# An antibody Fv against a Pseudomonas syringae AAA ATPase

The target is an AAA ATPase from the Pseudomonas syringae group, possibly a single domain of it.

Target sequence: MDYRRIRGMDSGQRLAFEELVCQLARREPPAADAEFKRIEGAGGDGGIEAYWLLSDGSEIGYQAKYYLKAGDIDWANIDDSVKRALQSHPSLTKYVVALACDLTDRSGKQGGGRRGWEHWEAHKEKWTSYVPSDQTVEFVPWTASDLTH

Starting Fv, with heavy (HC) and light (LC) chains each numbered sequentially: VH: EVQLQESGPSLVKPSQTLSLTCSVTGDSITRRQWSWIRKFPGNKLEYMGYIDAYGYTFYHPSLKSRISITRDTSKNQYYLQLNSVTTEDTATYYCARFPHDYWGQGTSVTVSS VL: DIVLTQSPATLSVTPGDSVSLSCRASQSIEDLLHWYQQKSHESPRLLIKYADELESGIPSRFSGSGSGTDFTLSINSVETEDFGMYFCQQLFSSSKTFGGGTKLEIK

Predicted structure:
Amino acid sequence: MDYRRIRGMDSGQRLAFEELVCQLARREPPAADAEFKRIEGAGGDGGIEAYWLLSDGSEIGYQAKYYLKAGDIDWANIDDSVKRALQSHPSLTKYVVALACDLTDRSGKQGGGRRGWEHWEAHKEKWTSYVPSDQTVEFVPWTASDLTH
Amino acid sequence: EVQLQESGPSLVKPSQTLSLTCSVTGDSITRRQWSWIRKFPGNKLEYMGYIDAYGYTFYHPSLKSRISITRDTSKNQYYLQLNSVTTEDTATYYCARFPHDYWGQGTSVTVSS
Amino acid sequence: DIVLTQSPATLSVTPGDSVSLSCRASQSIEDLLHWYQQKSHESPRLLIKYADELESGIPSRFSGSGSGTDFTLSINSVETEDFGMYFCQQLFSSSKTFGGGTKLEIK
């Protein structure tokens, strides 16, 4: 199934997925005194939808990427979002990428004999190389299974 | 400035274990991914494996039965062990930081009786 | 295993020429390819990250292009310091395979 074929009908679904991700993030405060921040507008600032601001000034950011099949993930699109997040949020220490599919899934155009986890690991390495040398960022996937529980 | 330096023996006998050290200054080995790469006579490069910021390792499948990569975070060093070496393991060995923007100078290792 | 085939094996040029070096992957590796230069008795030097990202400190006469299976390293107006070996490396799989190299030498 081509992800692009449903984008026009699923514009509400993308926004609903973004809202779900933000609501789930809000339910897991990293500290009692942390502040949850939503970034207004669809797609947030292009790098994150929402973030927790900790008392030491560090941030945990959340990005929603509405892909229903692992083989249809546009990894270049996620790469761009990571670059934007790192540029806009220099205090980021954790970046969560929420996906509407599981990374064990091989379905879709870009399966290529590789599981979504293998693509994730390759791109996580790439994203880590964009992180400034005086910063550490943990990249975490929230898969469809994670989001339903 | 980040610097990497390989050290270890230049001559190892067949069937023995090759042990190399990479000493890192200007960065912490608990941040980023740290690689071992070797260059054979004839200008052929081989990626051997890595140890990441959390201590997890990957080994090239062709070496998987013989290779071990470890670290000592208190010394800011990481290590290569290659067991049961043969003359085919004669190479220049490099340590490098991913994305391989910093490399050691390399250490030449000859496997010979 | 992903095989990277570099061509030509040797390229003889005069300083001032512009050249292109090829790296072809046996399967798609997206844009996950690095280019390195290595001169005699030196460590490899990273030139290009992820197909087209010029590494800090590398002269702008170097550029990279391509995605999928076909990649090119271009050097506009070769300088005498550019002679040496050039390697590509795939970052798509954890094997991180290198190509066989292209020797750039003075004509």
């Amino acid at each position: 199934m081509d992800y692009r074929r449903i984008r026009g009908m699923d514009s509400g679904q993308r926004l609903a997925f973004e809202e779900l991700v933000c609501q789930l993030a809000r339910r897991e405060p990293p500290a009692a005194d942390a502040e949850f921040k939503r970034i207004e507008g669809a797609g947030g600032d292009g790098g994150i939808e929402a973030y927790w601001l900790l008392s030491d000034g560090s941030e945990i950011g959340y990005q929603a990427k509405y892909y229903l099949k692992a083989g249809d993930i546009d990894w270049a699109n996620i790469d761009d979002s990571v670059k934007r997040a790192l540029q806009s949020h220099p205090s980021l220490t954790k970046y969560v990428v929420a996906l509407a599919c599981d990374l064990t899934d091989r379905s879709g155009k870009q399966g290529g004999g590789r599981r979504g986890w293998e693509h994730w690991e390759a791109h996580k390495e790439k994203w880590t190389s964009y992180v400034p040398s005086d910063q550490t960022v943990e990249f975490v996937p929230w898969t469809a299974s994670d989001l339903t529980h | 400035e980040v610097q990497l330096q390989e050290s270890g023996p230049s001559l190892v006998k067949p069937s023995q274990t090759l042990s190399l050290t990479c000493s890192v200054t200007g960065d912490s080995i608990t941040r980023r991914q740290w690689s071992w790469i070797r260059k054979f006579p004839g200008n052929k490069l081989e990626y051997m494996g890595y140890i990441d910021a959390y201590g997890y390792t990957f080994y090239h499948p062709s070496l998987k039965s013989r290779i071990s990569i470890t670290r000592d975070t208190s010394k800011n060093q990481y290590y290569l062990q290659l067991n049961s070496v043969t003359t085919e393991d004669t190479a220049t060995y490099y340590c490098a930081r991913f994305p391989h923007d910093y490399w050691g100078q390399g250490t030449s290792v000859t496997v010979s009786s | 295993d992903i095989v990277l085939t570099q061509s030509p094996a040797t390229l003889s040029v005069t300083p001032g020429d512009s050249v292109s070096l090829s790296c072809r992957a046996s399967q798609s590796i997206e844009d996950l390819l690095h280019w390195y230069q290595q001169k005699s008795h030196e460590s490899p030097r990273l030139l290009i990250k992820y197909a087209d990202e010029l590494e800090s400190g590398i002269p702008s006469r170097f550029s990279g292009s391509g995605s999928g299976t076909d990649f090119t390293l271009s050097i506009n107006s070769v300088e005498t310091e550019d002679f040496g070996m050039y390697f590509c490396q795939q970052l798509f799989s954890s094997s991180k395979t290198f190509g066989g190299g292209t020797k750039l030498e003075i004509k």

All structures and outcomes here are model predictions, and none was measured in the laboratory.

## Design 1: HC R32->F / Y54->R / F98->V / P99->D

In the starting Fv, the first reference, HC R32 (CDR-H1) hydrogen-bonded to the backbone of target V131. HC F98 and P99 (CDR-H3) rested against target E125 and S129 respectively, while HC Y54 (CDR-H2) had no stable partner.

Predicted affinity fell sharply, and the model could not place the Fv reliably. Losing a hydrogen-bond donor, shrinking F98 and adding an acid near target E125 could each have contributed.

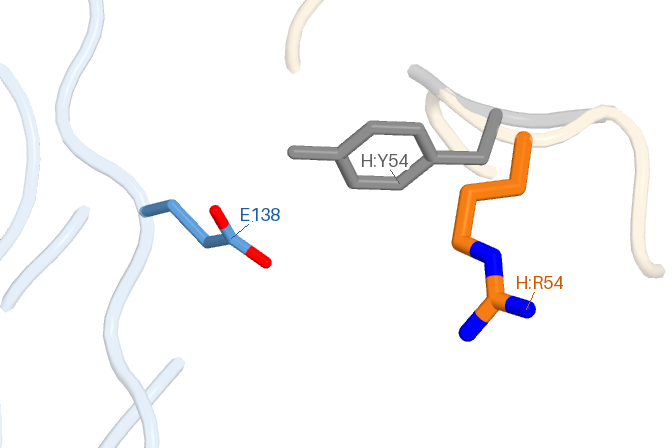
HC Y54->R near target E138, overlaid on the reference pose, with the old side chain gray, the new one orange and target residues blue. Throughout, dashed lines are the polar contacts of just the one model drawn; a bond that most other predictions lack is treated as absent in the text.

## Design 2: HC R32->H / F98->L

These swaps replaced the arginine that reached target V131 and the ring that lay against target E125.

The design was predicted to bind more weakly. The Fv adopted another pose, with HC L98 against target D74 and HC H32 lacking a consistent contact. The smaller side chains may have supported the original placement less well.

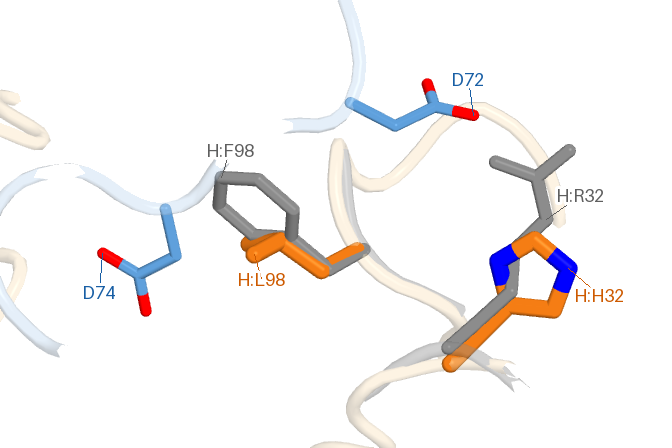
HC F98->L and R32->H with target D72 and D74, the old binder overlaid on the new pose.

## Design 3: HC R32->K / Q33->K / Y56->D / LC E30->D

Besides the HC R32 bond to target V131, the reference had hydrogen bonds from HC Q33 (CDR-H1) to target E125 and from LC E30 (CDR-L1) to target H119 and H123. HC Y56 (CDR-H2) made no lasting contact.

This combination was much less likely to bind, by the model, and no dependable pose emerged. Two of the swaps conserved charge, but with four made together the loss could not be assigned to any one.

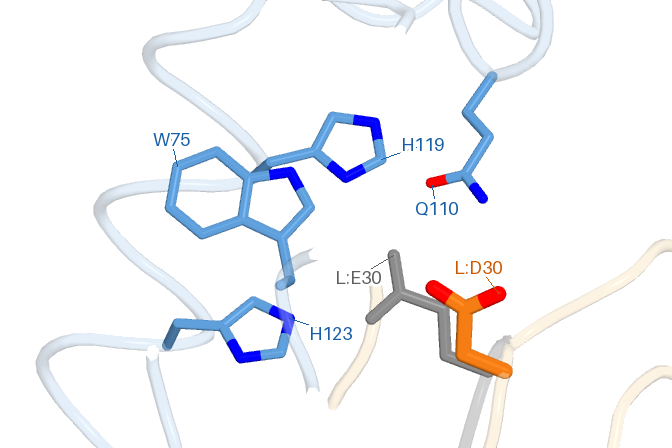
LC E30->D overlaid on the reference pose, with target W75, Q110, H119 and H123.

## Design 4: HC R32->S / Y50->N / Y54->F / LC Y50->M

HC Y50 (CDR-H2) only grazed target E125, whereas LC Y50 (CDR-L2) lay against target K126. HC R32 bonded to target V131, and HC Y54 was unengaged.

Predicted affinity was about unchanged, and the reference was kept. The pose shifted, however. HC F54 nestled among target R14, E18, G43, A64 and Y66. LC M50 touched target R115 and H119, with a backbone hydrogen bond to R115, while HC S32 and N50 found no regular partners. The new contacts may have offset those lost.

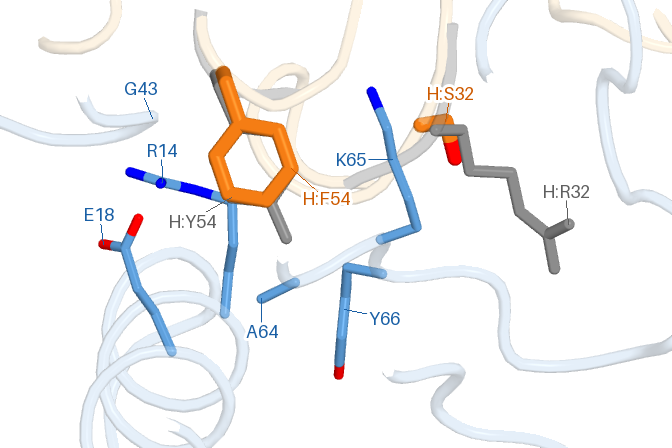
HC Y54->F and R32->S with target R14, E18, G43, A64, K65 and Y66, the old binder overlaid on the new pose.

## Design 5: HC R32->L / LC E53->G

LC E53 (CDR-L2) formed a salt bridge with target K83 and both hydrogen-bonded to and leaned on target Y130. It was swapped along with HC R32, the partner of target V131.

The model expected a binder of similar strength, so the reference stayed. Again the Fv moved, setting HC L32 against target Y67 and D72 and leaving LC G53 unengaged. The removed polar side chains probably helped specify where the Fv sat, even though another placement did about as well.

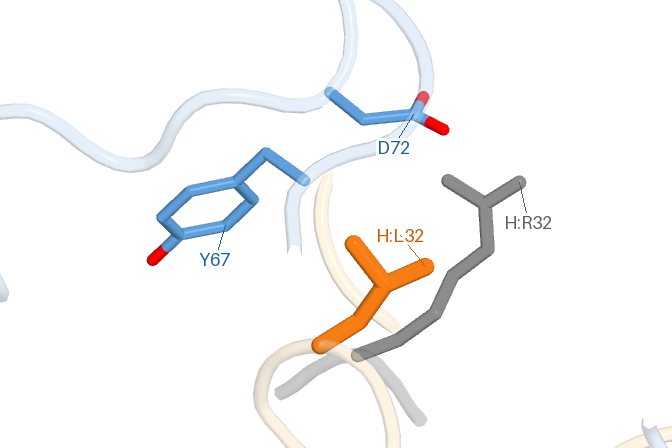
HC R32->L with target Y67 and D72, the old binder overlaid on the new pose.

## Design 6: LC E30->R / L32->T / E53->T / K96->T

LC E30 bonded to target H119 and H123, and LC L32 (CDR-L1) sat against H123. LC E53 and K96 (CDR-L3) made salt bridges with target K83 and E125 respectively.

The swaps were predicted to impair binding severely, and the placement became uncertain. Threonine cannot form either salt bridge, and arginine reversed the charge facing the histidines, so the design probably lost several complementary interactions at once.

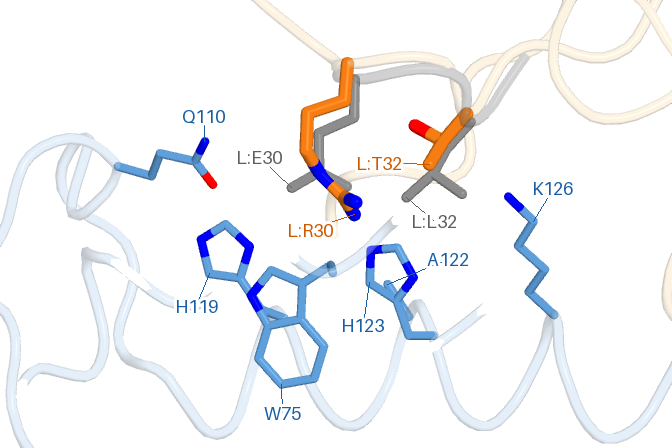
LC E30->R and L32->T overlaid on the reference pose, with target W75, Q110, H119, A122, H123 and K126.

## Design 7: HC Y54->F / F98->K / LC L91->M / S93->Y

HC Y54 had no stable partner, and HC F98 covered target E125. In CDR-L3, LC L91 brushed target A122 and E125, and LC S93 brushed target R114.

Predicted affinity held roughly level, and the swaps were not kept. HC K98 still lay against target E125 and added a salt bridge, while HC F54 met target T136, V137 and E138. LC M91 and Y93 remained marginal. Elsewhere, HC Y50 gained a hydrogen bond to E125 and HC Q33 touched target T128. These added contacts did not explain the flat outcome.

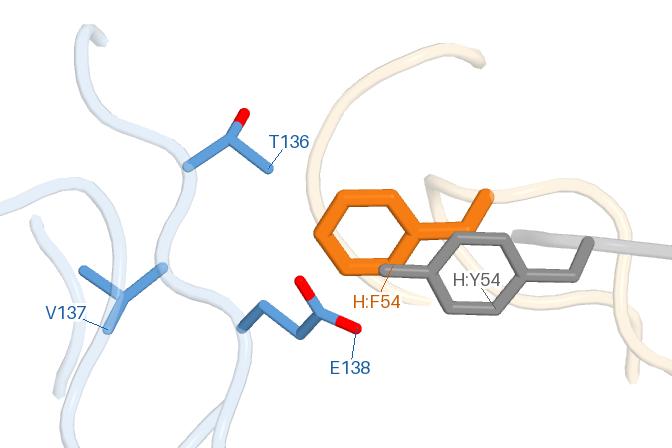
HC Y54->F with target T136, V137 and E138.

## Design 8: HC Y50->D / LC E30->D

HC Y50 lay at the fringe of target E125, and LC E30 hydrogen-bonded to target H119 and H123.

This design was predicted to bind much more tightly and became the reference. LC D30 kept its bonds to the histidines and also pressed against H123. LC L32 gained contact with target A122 and K126, and LC F92 (CDR-L3) with target E118. HC D50 had no consistent partner.

Aspartate is one methylene shorter than glutamate, which may have let the light chain settle closer to this target helix. Neither swap was tried alone, and Design 3 showed that D30 did not guarantee a gain.

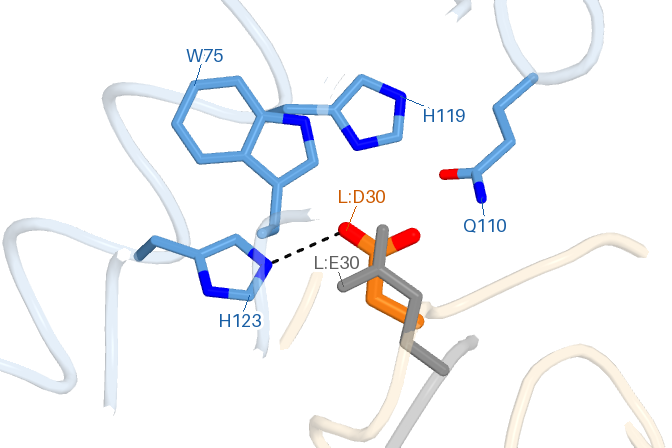
LC E30->D with target W75, Q110, H119 and H123.

## Design 9: HC I29->V / Q33->K

In the new reference, HC I29 (CDR-H1) made no sustained target contact, and HC Q33 hydrogen-bonded to target E125.

The result was expected to be a far weaker binder, with no trustworthy pose. The contacts offered little explanation, since lysine should suit a glutamate partner. Position 29 often supports the CDR-H1 loop from within, so shortening it may have altered how the loop presented K33.

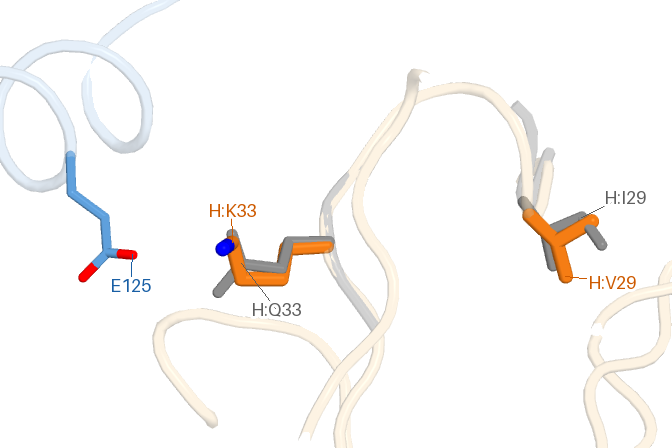
HC Q33->K and I29->V overlaid on the reference pose, with target E125.

## Design 10: LC S28->K / D31->Q / Y50->Q / F92->N

In CDR-L1, LC S28 had a backbone hydrogen bond with target R114, and LC D31 formed a salt bridge with target K126 while lying near the like-charged target D79. LC Y50 lay on K126 and bonded to target S129. LC F92 spanned target R114, E118, H119 and A122.

Predicted affinity fell, and the Fv was repositioned. LC Q31 bonded to target R115, Q50 to target H119, and N92 to target H123 and, through a backbone bond, K126. LC K28 was unengaged. The new hydrogen bonds apparently could not replace the aromatic surfaces and the salt bridge.

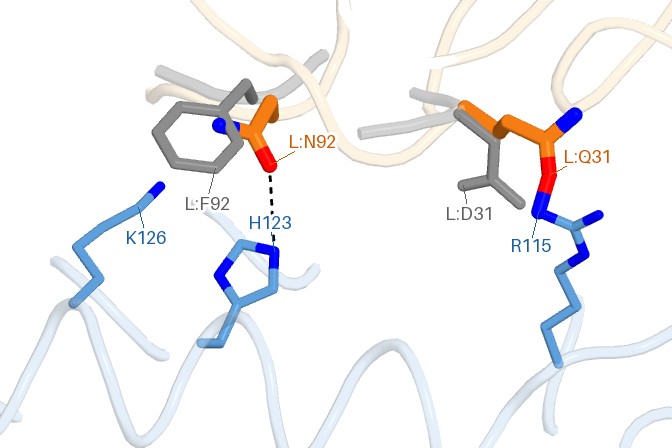
LC F92->N and D31->Q with target R115, H123 and K126, the old binder overlaid on the new pose.

## Design 11: HC Q33->K / Y54->K / F58->Y / H100->Y

Of these residues only HC Q33 held the target, through its hydrogen bond to E125. HC Y54 and F58 (CDR-H2) and HC H100 (CDR-H3) had no persistent contacts.

The swaps were predicted to improve binding, and all four entered the reference. HC K33 formed a salt bridge with target E125, and LC Y50 gained contact with target Y130. The other three new residues stayed unengaged.

Charge pairing was a plausible contributor, but K33 was not isolated and had also appeared in Designs 3 and 9. Its value probably depended on the accompanying residues, and its presence here shifted suspicion in Design 9 toward HC V29.

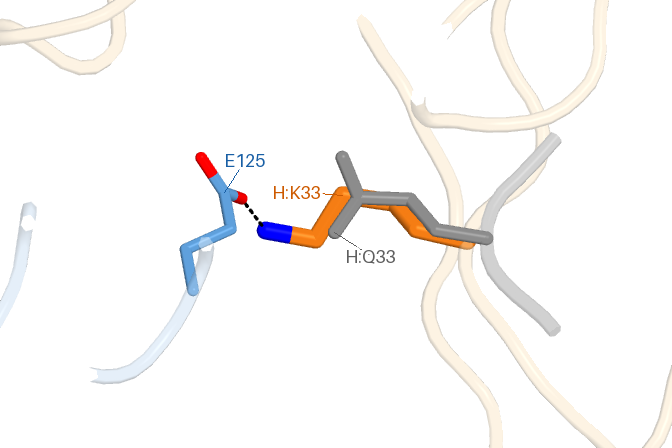
HC Q33->K with target E125.

## Design 12: HC D50->Y / Y58->F

These swaps restored two starting residues in CDR-H2, where neither HC D50 nor Y58 had a regular target partner.

Predicted affinity barely moved, and the reference was retained. The restored residues were also unengaged, although LC Y50 lost its contact with target Y130. Both positions seemed tolerant, which pointed to LC D30 as the likelier source of the gain in Design 8.

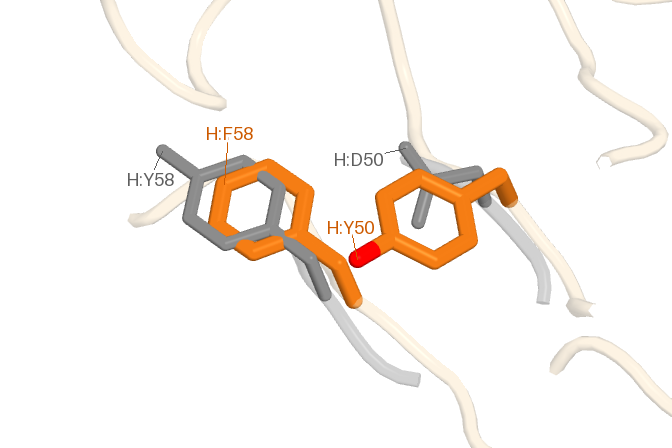
HC D50->Y and Y58->F, with no target residue near enough to draw.

## Design 13: LC D30->L / L32->V

LC D30 bonded to target H119 and H123, while LC L32 fitted against target A122, H123 and K126.

The model judged this design far less likely to bind and could not settle on a pose. Leucine's side chain cannot accept hydrogen bonds, and valine has less reach than leucine. Either change could have loosened the hold on the helix.

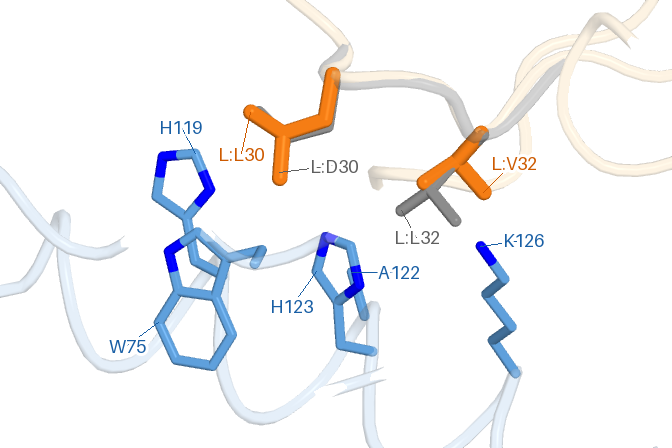
LC D30->L and L32->V overlaid on the reference pose, with target W75, H119, A122, H123 and K126.

## Design 14: LC D31->L / F92->Y

LC D31 paired with target K126 close to target D79, and LC F92 lay across target E118, H119 and A122.

Predicted affinity dropped steeply, and no reliable placement was found. Leucine removed the possible repulsion from D79 but also the salt bridge, while tyrosine's hydroxyl may have crowded the helix. The two effects could not be separated.

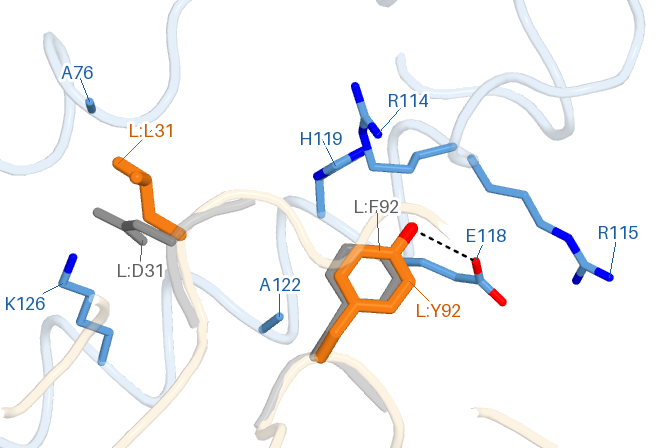
LC F92->Y and D31->L with target A76, R114, R115, E118, H119, A122 and K126.

## The final design

Design 11 was the best overall, carrying HC Q33->K / Y50->D / Y54->K / F58->Y / H100->Y / LC E30->D. It was predicted to bind much more tightly than the starting Fv, and its interface was modelled with confidence.

Final sequence: VH: EVQLQESGPSLVKPSQTLSLTCSVTGDSITRRKWSWIRKFPGNKLEYMGDIDAKGYTYYHPSLKSRISITRDTSKNQYYLQLNSVTTEDTATYYCARFPYDYWGQGTSVTVSS VL: DIVLTQSPATLSVTPGDSVSLSCRASQSIDDLLHWYQQKSHESPRLLIKYADELESGIPSRFSGSGSGTDFTLSINSVETEDFGMYFCQQLFSSSKTFGGGTKLEIK

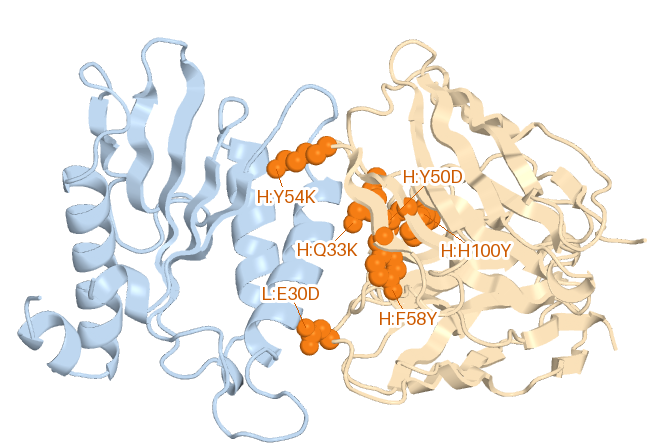
The final complex, with the target pale blue, the binder pale orange and side chains that differ from the start as orange spheres.

## What this target wants from a binder

The predictions favored a binder gripping the target helix from E118 to Y130, largely through the light chain. Target H119 and H123 suited a short acid at LC 30. Target K126 and K83 paired with acids at LC 31 and 53, and target E125 with lysines at LC 96 and, in the right context, HC 33.

Around these polar contacts, the favored design placed leucine at LC 32 against target A122, H123 and K126, phenylalanine at LC 92 over E118, H119 and A122, and tyrosine at LC 50 along K126, S129 and Y130. HC F98 and P99 covered target E125 and S129, whereas HC 50 and 58 appeared permissive.

The predictions argued against removing the light-chain charges, shrinking LC L32, or trading its neighboring aromatics for amides. Swaps at HC R32 or I29 never came with a gain. Because every design combined swaps, these preferences are firmer for groups of residues than for any single position.